Side-chain choices for a nanobody against a bacterial DUF2185 protein

A tryptophan sits in a loop one residue from the C-terminus of this target, a bacterial DUF2185 domain-containing protein. Its broad aromatic ring belongs to a binding site that also takes in several strands, a short acidic helix and a loop with two neighbouring aspartates.

Target sequence: MSWKFLDPPNVAVITHRQIMKGEEWIAYVSHDDDDGCWQFLGPGDAREEDASIVGLKEIFDLDNSIGELADLPEGWHAWREAPSAPWRRGKTDWR

Starting nanobody (VHH): DVQLVESGGGLVQAGGSLRLSCAASGFTISKYVMYWGRQAPGKGREWVSGIDSDPDIKAYASSVKGRFTISRDNAKNTLYLQMNNLKPEDTALYYCAKFGPGVRHGGGSAFIAYWGQGTQVTVSS

This is the structural model for those sequences.
Amino acid sequence: MSWKFLDPPNVAVITHRQIMKGEEWIAYVSHDDDDGCWQFLGPGDAREEDASIVGLKEIFDLDNSIGELADLPEGWHAWREAPSAPWRRGKTDWR
Amino acid sequence: DVQLVESGGGLVQAGGSLRLSCAASGFTISKYVMYWGRQAPGKGREWVSGIDSDPDIKAYASSVKGRFTISRDNAKNTLYLQMNNLKPEDTALYYCAKFGPGVRHGGGSAFIAYWGQGTQVTVSS
Repeated sequence: MSWKFLDPPNVAVITHRQIMKGEEWIAYVSHDDDDGCWQFLGPGDAREEDASIVGLKEIFDLDNSIGELADLPEGWHAWREAPSAPWRRGKTDWR
Repeated sequence: DVQLVESGGGLVQAGGSLRLSCAASGFTISKYVMYWGRQAPGKGREWVSGIDSDPDIKAYASSVKGRFTISRDNAKNTLYLQMNNLKPEDTALYYCAKFGPGVRHGGGSAFIAYWGQGTQVTVSS
């Protein structure tokens, strides 16, 4: 298997604990333009207290579908409606 | 409400050490992911090191691993970055950050970074 991301597999990324525990699926991905960091979040609200730092490979090993987003530019985000649904993407506009 | 004030930067010769501090107010740092970023002249900001709410979980960019150590003192509500074996390429404005609430597509929440003003580190050769 070839690594698709420009970031190395051990780069630190942000997720929340429910995803790492297998309690939620990855519904939302952000590639942030302020520091180049990635976020991988579930379908529900993300609380700051539940945030966790993991390696990008740990997320990929949990859900290989994020590999489809390896070319997601900084300042963009992606979402899907269900674990098997296609990823949709757009420019992040929360500012 | 939330404030982050970095200090401890300065001019240091290559091979030297500095300890950066980030005094936090408006929240309890032990409950959140905290991290350091840096921005060198003419470059984008890059992530440097982070610490989870479980303080044993720490992460580092590959360029600083083995040389930098992140830590925090919960009693002082202060985040630290110990920088050893400094190199000219470490020259940058260093910022600490806390994640706070943001809005993602569909109205759910995501995290956005709240940054301090930064402290300058200059490493001479």

All structures and binding effects here came from computation rather than measurement. Numbering is sequential along each chain and follows no antibody scheme. Each step put one or two mutations into the running best, which at first was the starting nanobody.

Step 1 was F111I in CDR3, and the predicted interface was far worse than that of the running best. The phenylalanine had nestled among target I14, Q39, L41, A46, R47, E48 and A51, with a backbone hydrogen bond to Q39. The variant could not be placed reliably on the target. Isoleucine is also hydrophobic, so the ring's size and flat shape probably mattered.

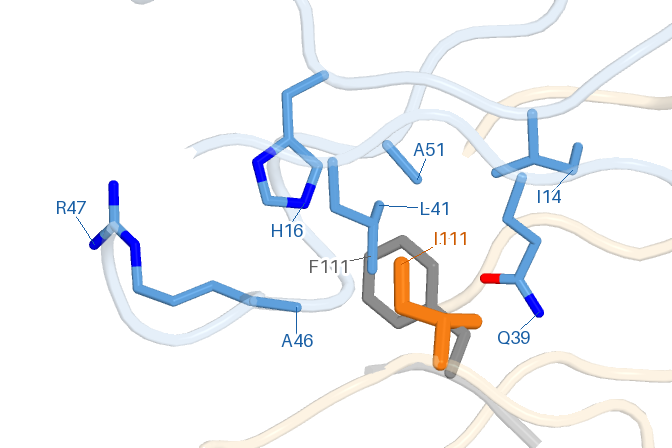
F111I near target I14, Q39, L41 and A51, with the old side chain in gray, the new one in orange and target residues in blue. In every panel, a dashed line is a polar contact in that particular model; some don't hold up in repeat predictions, and the text doesn't count them.

Step 2 combined K98R and R104I in CDR3, which likely disfavored complex formation. Binder K98 had formed a salt bridge with target E48, while binder R104 lay against target Y28 and hydrogen-bonded to the backbone of G42, P43 and G44. No dependable binding arrangement emerged for the variant. An isoleucine side chain cannot donate those bonds, but either mutation could have been responsible.

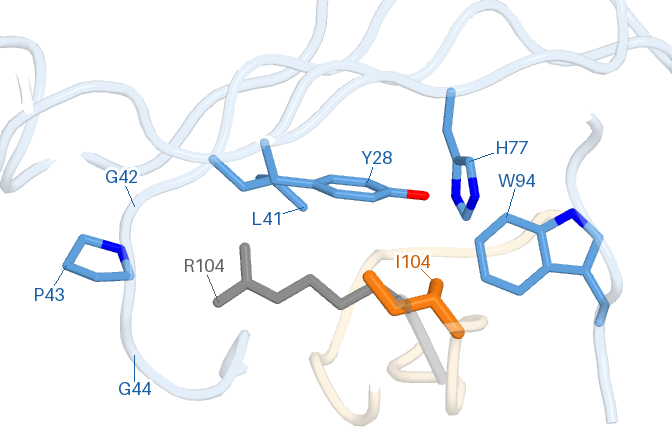
R104I beside target Y28, G42, P43 and G44.

Step 3 was D52I in CDR2, and versus the running best this variant was probably a much weaker binder. The aspartate had made a salt bridge to target R17 and hydrogen bonds to target S52 and the I53 backbone. Isoleucine offers neither charge nor polar side-chain atoms, which may explain why its modelled placement was too uncertain to interpret.

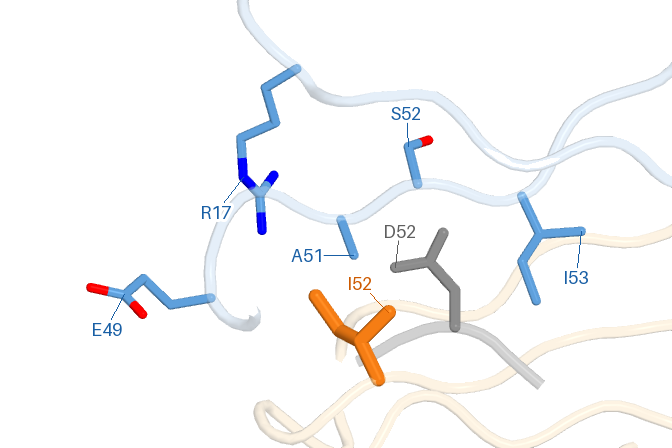
D52I with target R17, S52 and I53.

Step 4, K31R in CDR1, was predicted to leave the binder sticking about as before. Lysine and arginine both only grazed target E49, so this swap preserved the charge at a marginal contact. Binder A110 picked up packing against target Y28 without evident benefit, and the starting design remained the running best.

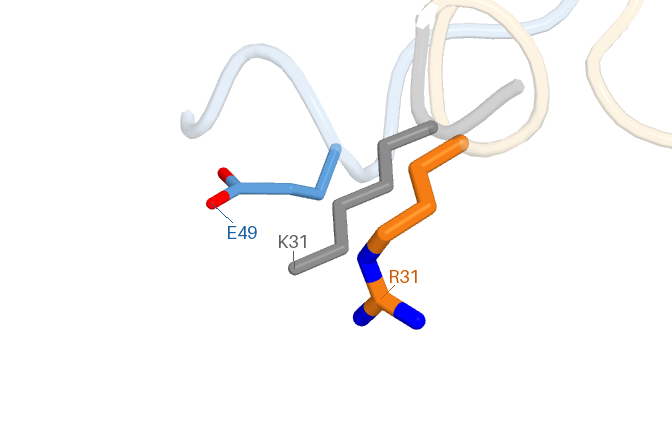
K31R next to target E49.

Step 5 paired G100E with P101V in CDR3, and owing to the pair, the modelled complex strengthened greatly. Binder position 100 only brushed target E48 before and after. At 101, proline had hardly reached E48, whereas valine rested against target A46, R47 and E48. Binder S109 also gained packing on target A46.

There were losses too: the hydrogen bonds from binder Y35 to target D35 and from binder R104 to the target G44 backbone, and the packing of binder F111 on target E48. Valine's wider contact is a plausible reason for the gain, but replacing glycine and proline also alters a loop's conformational freedom, and neither mutation was tested alone. Both were carried forward.

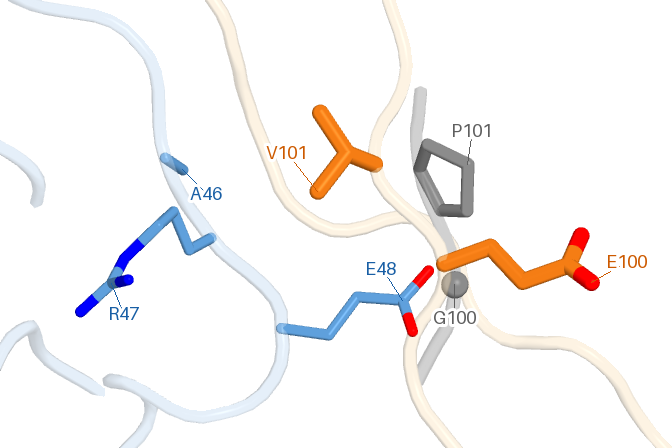
G100E and P101V alongside target A46, R47 and E48.

Step 6 was A110V in CDR3, with which the nanobody was expected to bind more tightly. In the running best, alanine touched target Y28, while valine reached Y28, L41 and W94. Its two extra carbons probably filled this hydrophobic patch better. Framework R45 gained a hydrogen bond to the target D34 backbone, though binder H105 and F111 lost packing on target H77 and R47, respectively. The mutation was kept.

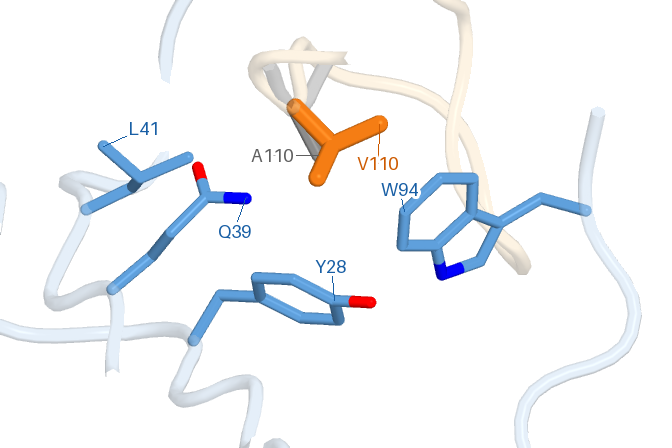
A110V among target Y28, Q39, L41 and W94.

Step 7 was D52M in CDR2, and its interface was likely worse than that of the running best. Methionine lay against target S52 and I53 but gave up the salt bridge to R17 and the hydrogen bond to the I53 backbone. Binder R45 and W115 also lost their bonds to target D34. Together with D52I, this suggested that hydrophobic bulk was a poor substitute for the aspartate's polar contacts.

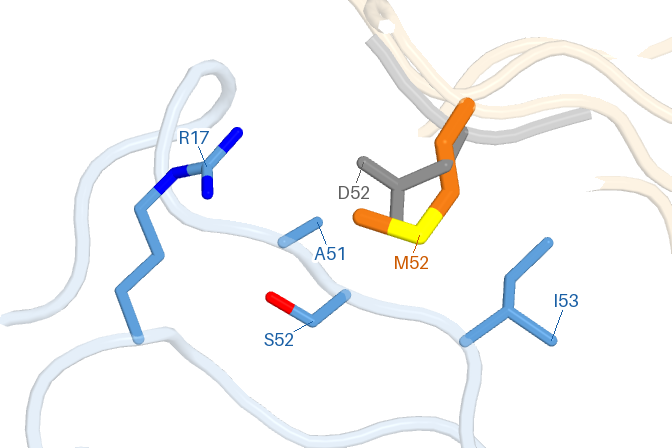
D52M near target R17, S52 and I53.

Step 8, H105P in CDR3, likely favored complex formation. Histidine by then made only glancing contact with target W94, whereas proline settled against both H77 and W94. Proline's ring often packs well on aromatic side chains, and it also restricts the backbone, so either property may have helped. It joined the running best.

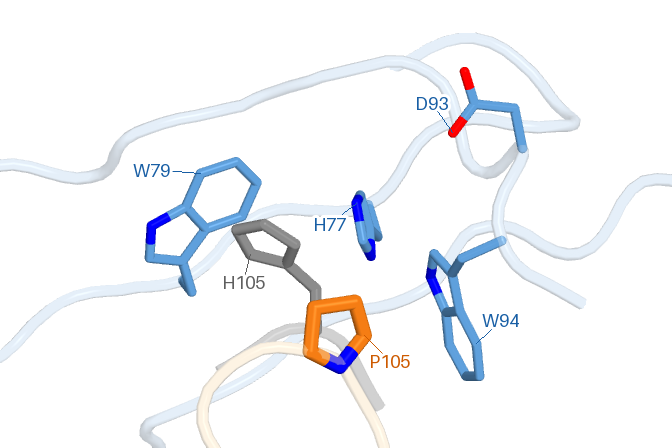
H105P with target H77, W79 and W94.

Step 9 was V33G in CDR1, probably a far weaker binder than the running best. Valine had covered target A51 and I53, both strand residues, and glycine held no consistent contact. Binder R45 gained packing on target D35, and binder S109 a backbone hydrogen bond with target G44, but these apparently could not make up for the missing hydrophobic side chain.

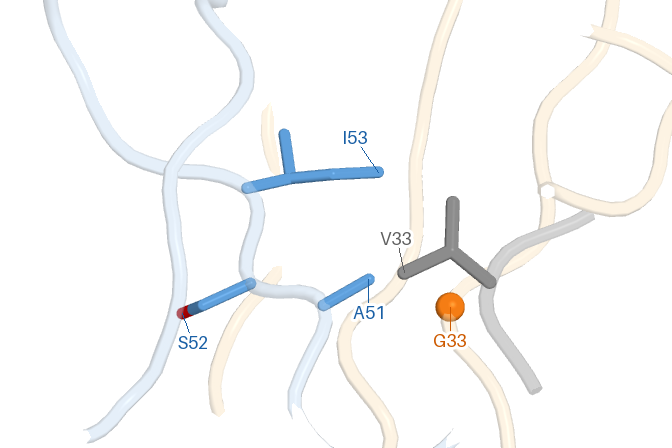
V33G opposite target A51, S52 and I53.

Step 10 was A113N in CDR3, and put simply, the binder was predicted to stick about as tightly as before. Alanine had scarcely reached target D34, while asparagine hydrogen-bonded to both D34 and D35. Binder F99 gained contact with target A51, and binder R45 lost its bond to the target D34 backbone. The new bonds may only have repaid that loss and the cost of shedding water. Alanine stayed.

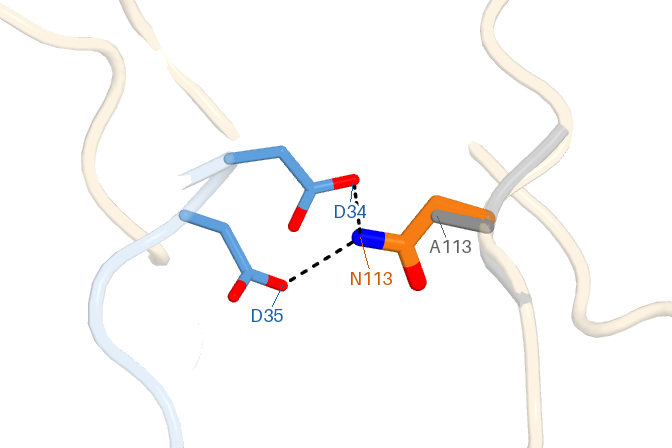
A113N beside target D34 and D35.

Step 11 was V33T in CDR1, which weakened the computed complex. Threonine kept valine's packing on target I53 but traded the packing on A51 for a hydrogen bond to its backbone. Binder R45 also lost its bond to target D34. Since the two side chains have nearly the same shape, this spot seemed to prefer a methyl group to a hydroxyl.

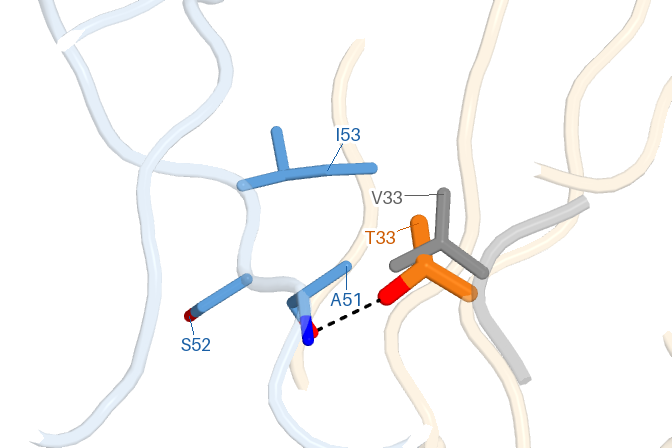
V33T near target A51, S52 and I53.

Step 12 was V33I, with which the nanobody was expected to bind about as tightly. Isoleucine retained the contacts with target A51 and I53 and added S52. Binder V101 and S109 gained backbone hydrogen bonds to target E48 and G44, respectively, while binder P105 slipped off target H77. Valine apparently supplied enough nonpolar surface already, and it was retained.

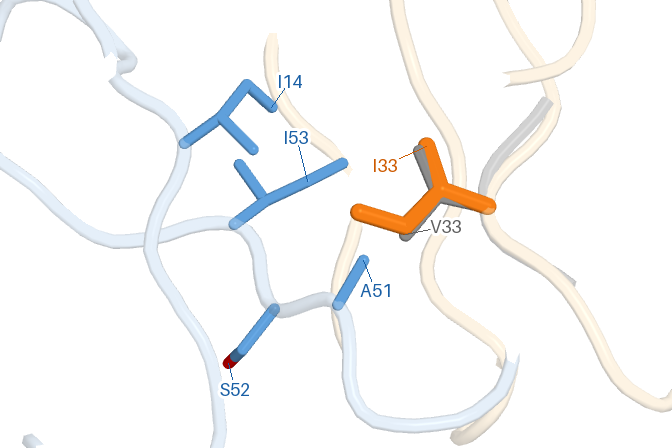
V33I with target I14, A51, S52 and I53.

Step 13 was V110D in CDR3, and the predicted interface fell below that of the running best. Aspartate formed a salt bridge with target R95 in place of valine's packing on Y28, L41 and W94. Binder D52 and S109 gained hydrogen bonds, but binder P105 and F111 lost contact with target H77 and H16, respectively. A charge pair was probably worth less here than covering the hydrophobic patch.

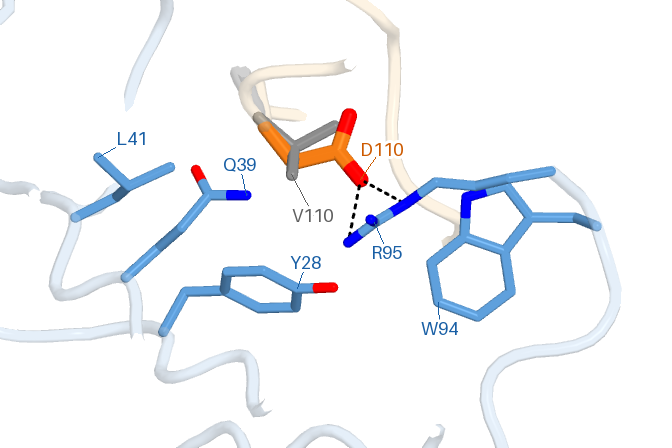
V110D among target Y28, L41, W94 and R95.

Step 14, I112W in CDR3, likely made complex formation less favorable. Isoleucine had only skimmed target R95, and tryptophan lay against both W94 and R95. However, binder R45, V101 and P105 lost their respective contacts with target D34, R47 and H77, although V101 gained a backbone bond to target E48. The bulky ring may have won its own contacts by nudging the rest of the interface out of place.

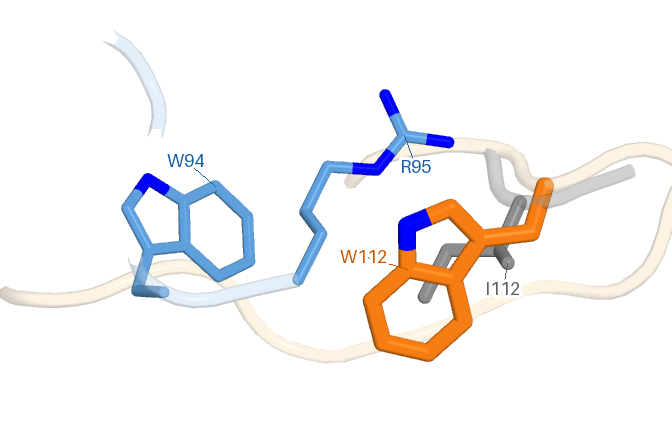
I112W next to target W94 and R95.

Step 15 was F99M in CDR3, probably about as good a binder as the running best. Phenylalanine had pressed on target I14, whereas methionine only lightly touched I14, E48 and A51. Binder Y35 and E100 gained packing and V101 a backbone hydrogen bond, while V101, P105 and V110 each lost a packing contact. These shifts may have cancelled out, and the mutation was not kept.

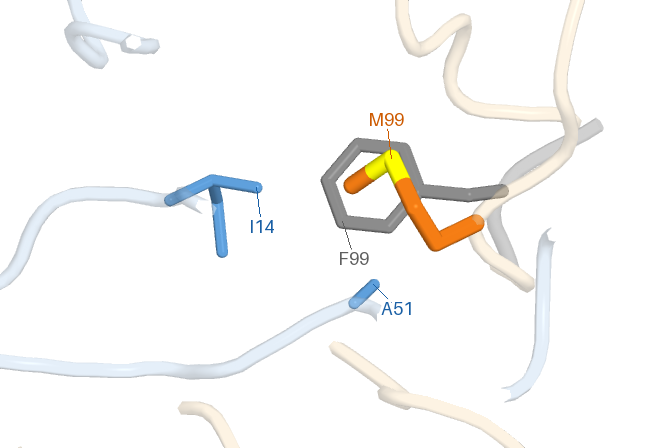
F99M near target I14 and A51.

Step 16, V33L in CDR1, left the binder's predicted grip about the same. Leucine covered target A51 and I53 as valine had and also reached S52, much like isoleucine. The position seemed to accept any of these three aliphatic side chains, and valine stayed.

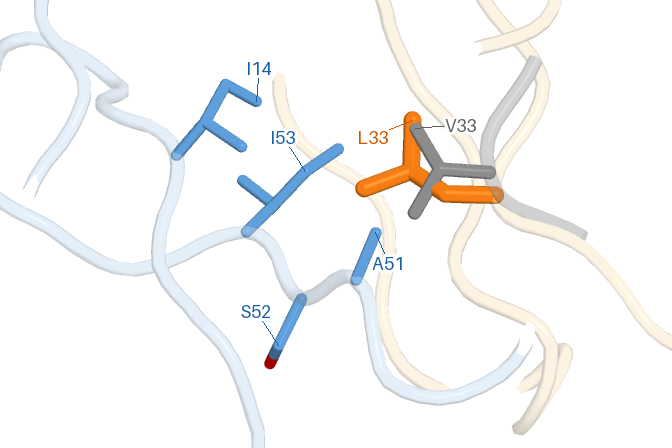
V33L alongside target I14, A51, S52 and I53.

Step 17 was Y35R in CDR1, and the modelled complex held together about as before. Tyrosine had been only just in contact with target D35. Arginine formed a salt bridge with it, and binder W115 gained packing on target D34. Desolvating the charges and ordering a long side chain may have offset the attraction, and the mutation was not carried forward.

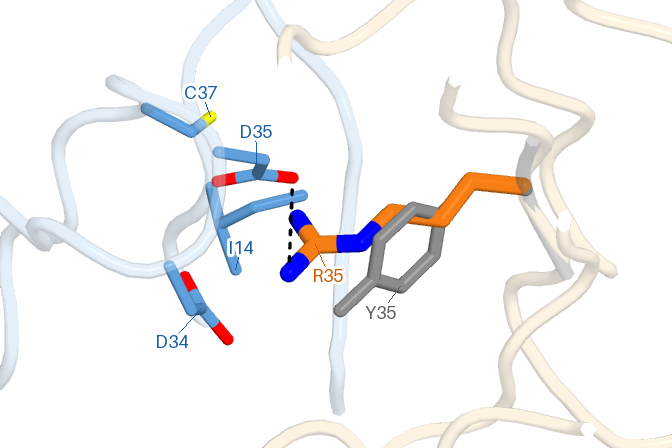
Y35R with target I14, D34 and D35.

The overall best design was the one from step 8, carrying G100E, P101V, H105P and A110V, all in CDR3. It was predicted to bind far better than the start, and its interface was modelled with confidence.

Final nanobody: DVQLVESGGGLVQAGGSLRLSCAASGFTISKYVMYWGRQAPGKGREWVSGIDSDPDIKAYASSVKGRFTISRDNAKNTLYLQMNNLKPEDTALYYCAKFEVGVRPGGGSVFIAYWGQGTQVTVSS

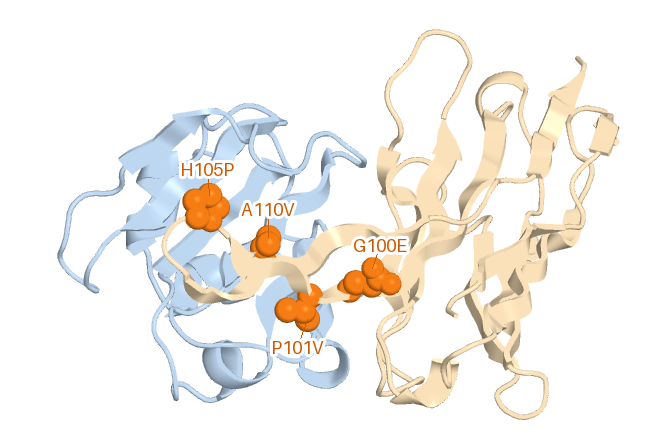
The whole final complex, with the target in pale blue, the binder in pale orange and the side chains that differ from the start as orange spheres.

For a binder to this target, the predictions favored well-fitted hydrophobic contacts supported by a few polar ones. In CDR3, that meant an aromatic F111 against target I14, Q39, L41 and A51, a valine at 110 on target Y28, L41 and W94, and a proline at 105 against target H77 and W94. Binder E100 and V101 were favored as a pair, with the valine on target R47 and E48. Binder K98, paired with target E48, and binder R104, on target Y28, W94 and the G42 backbone, looked worth keeping, though they were only changed together.

Outside CDR3, the predictions favored valine, isoleucine or leucine at binder position 33, over target A51 and I53. They also favored aspartate at binder position 52, which bonded to the target I53 backbone, although its salt bridge to target R17 did not appear in every model. Extra polar contacts from binder positions 35 and 113 brought no clear predicted gain. The choices to avoid, by these predictions, were glycine or threonine at 33, hydrophobic replacements at 52, a negative charge at 110, isoleucine in place of the ring at 111, and a bulky tryptophan at 112.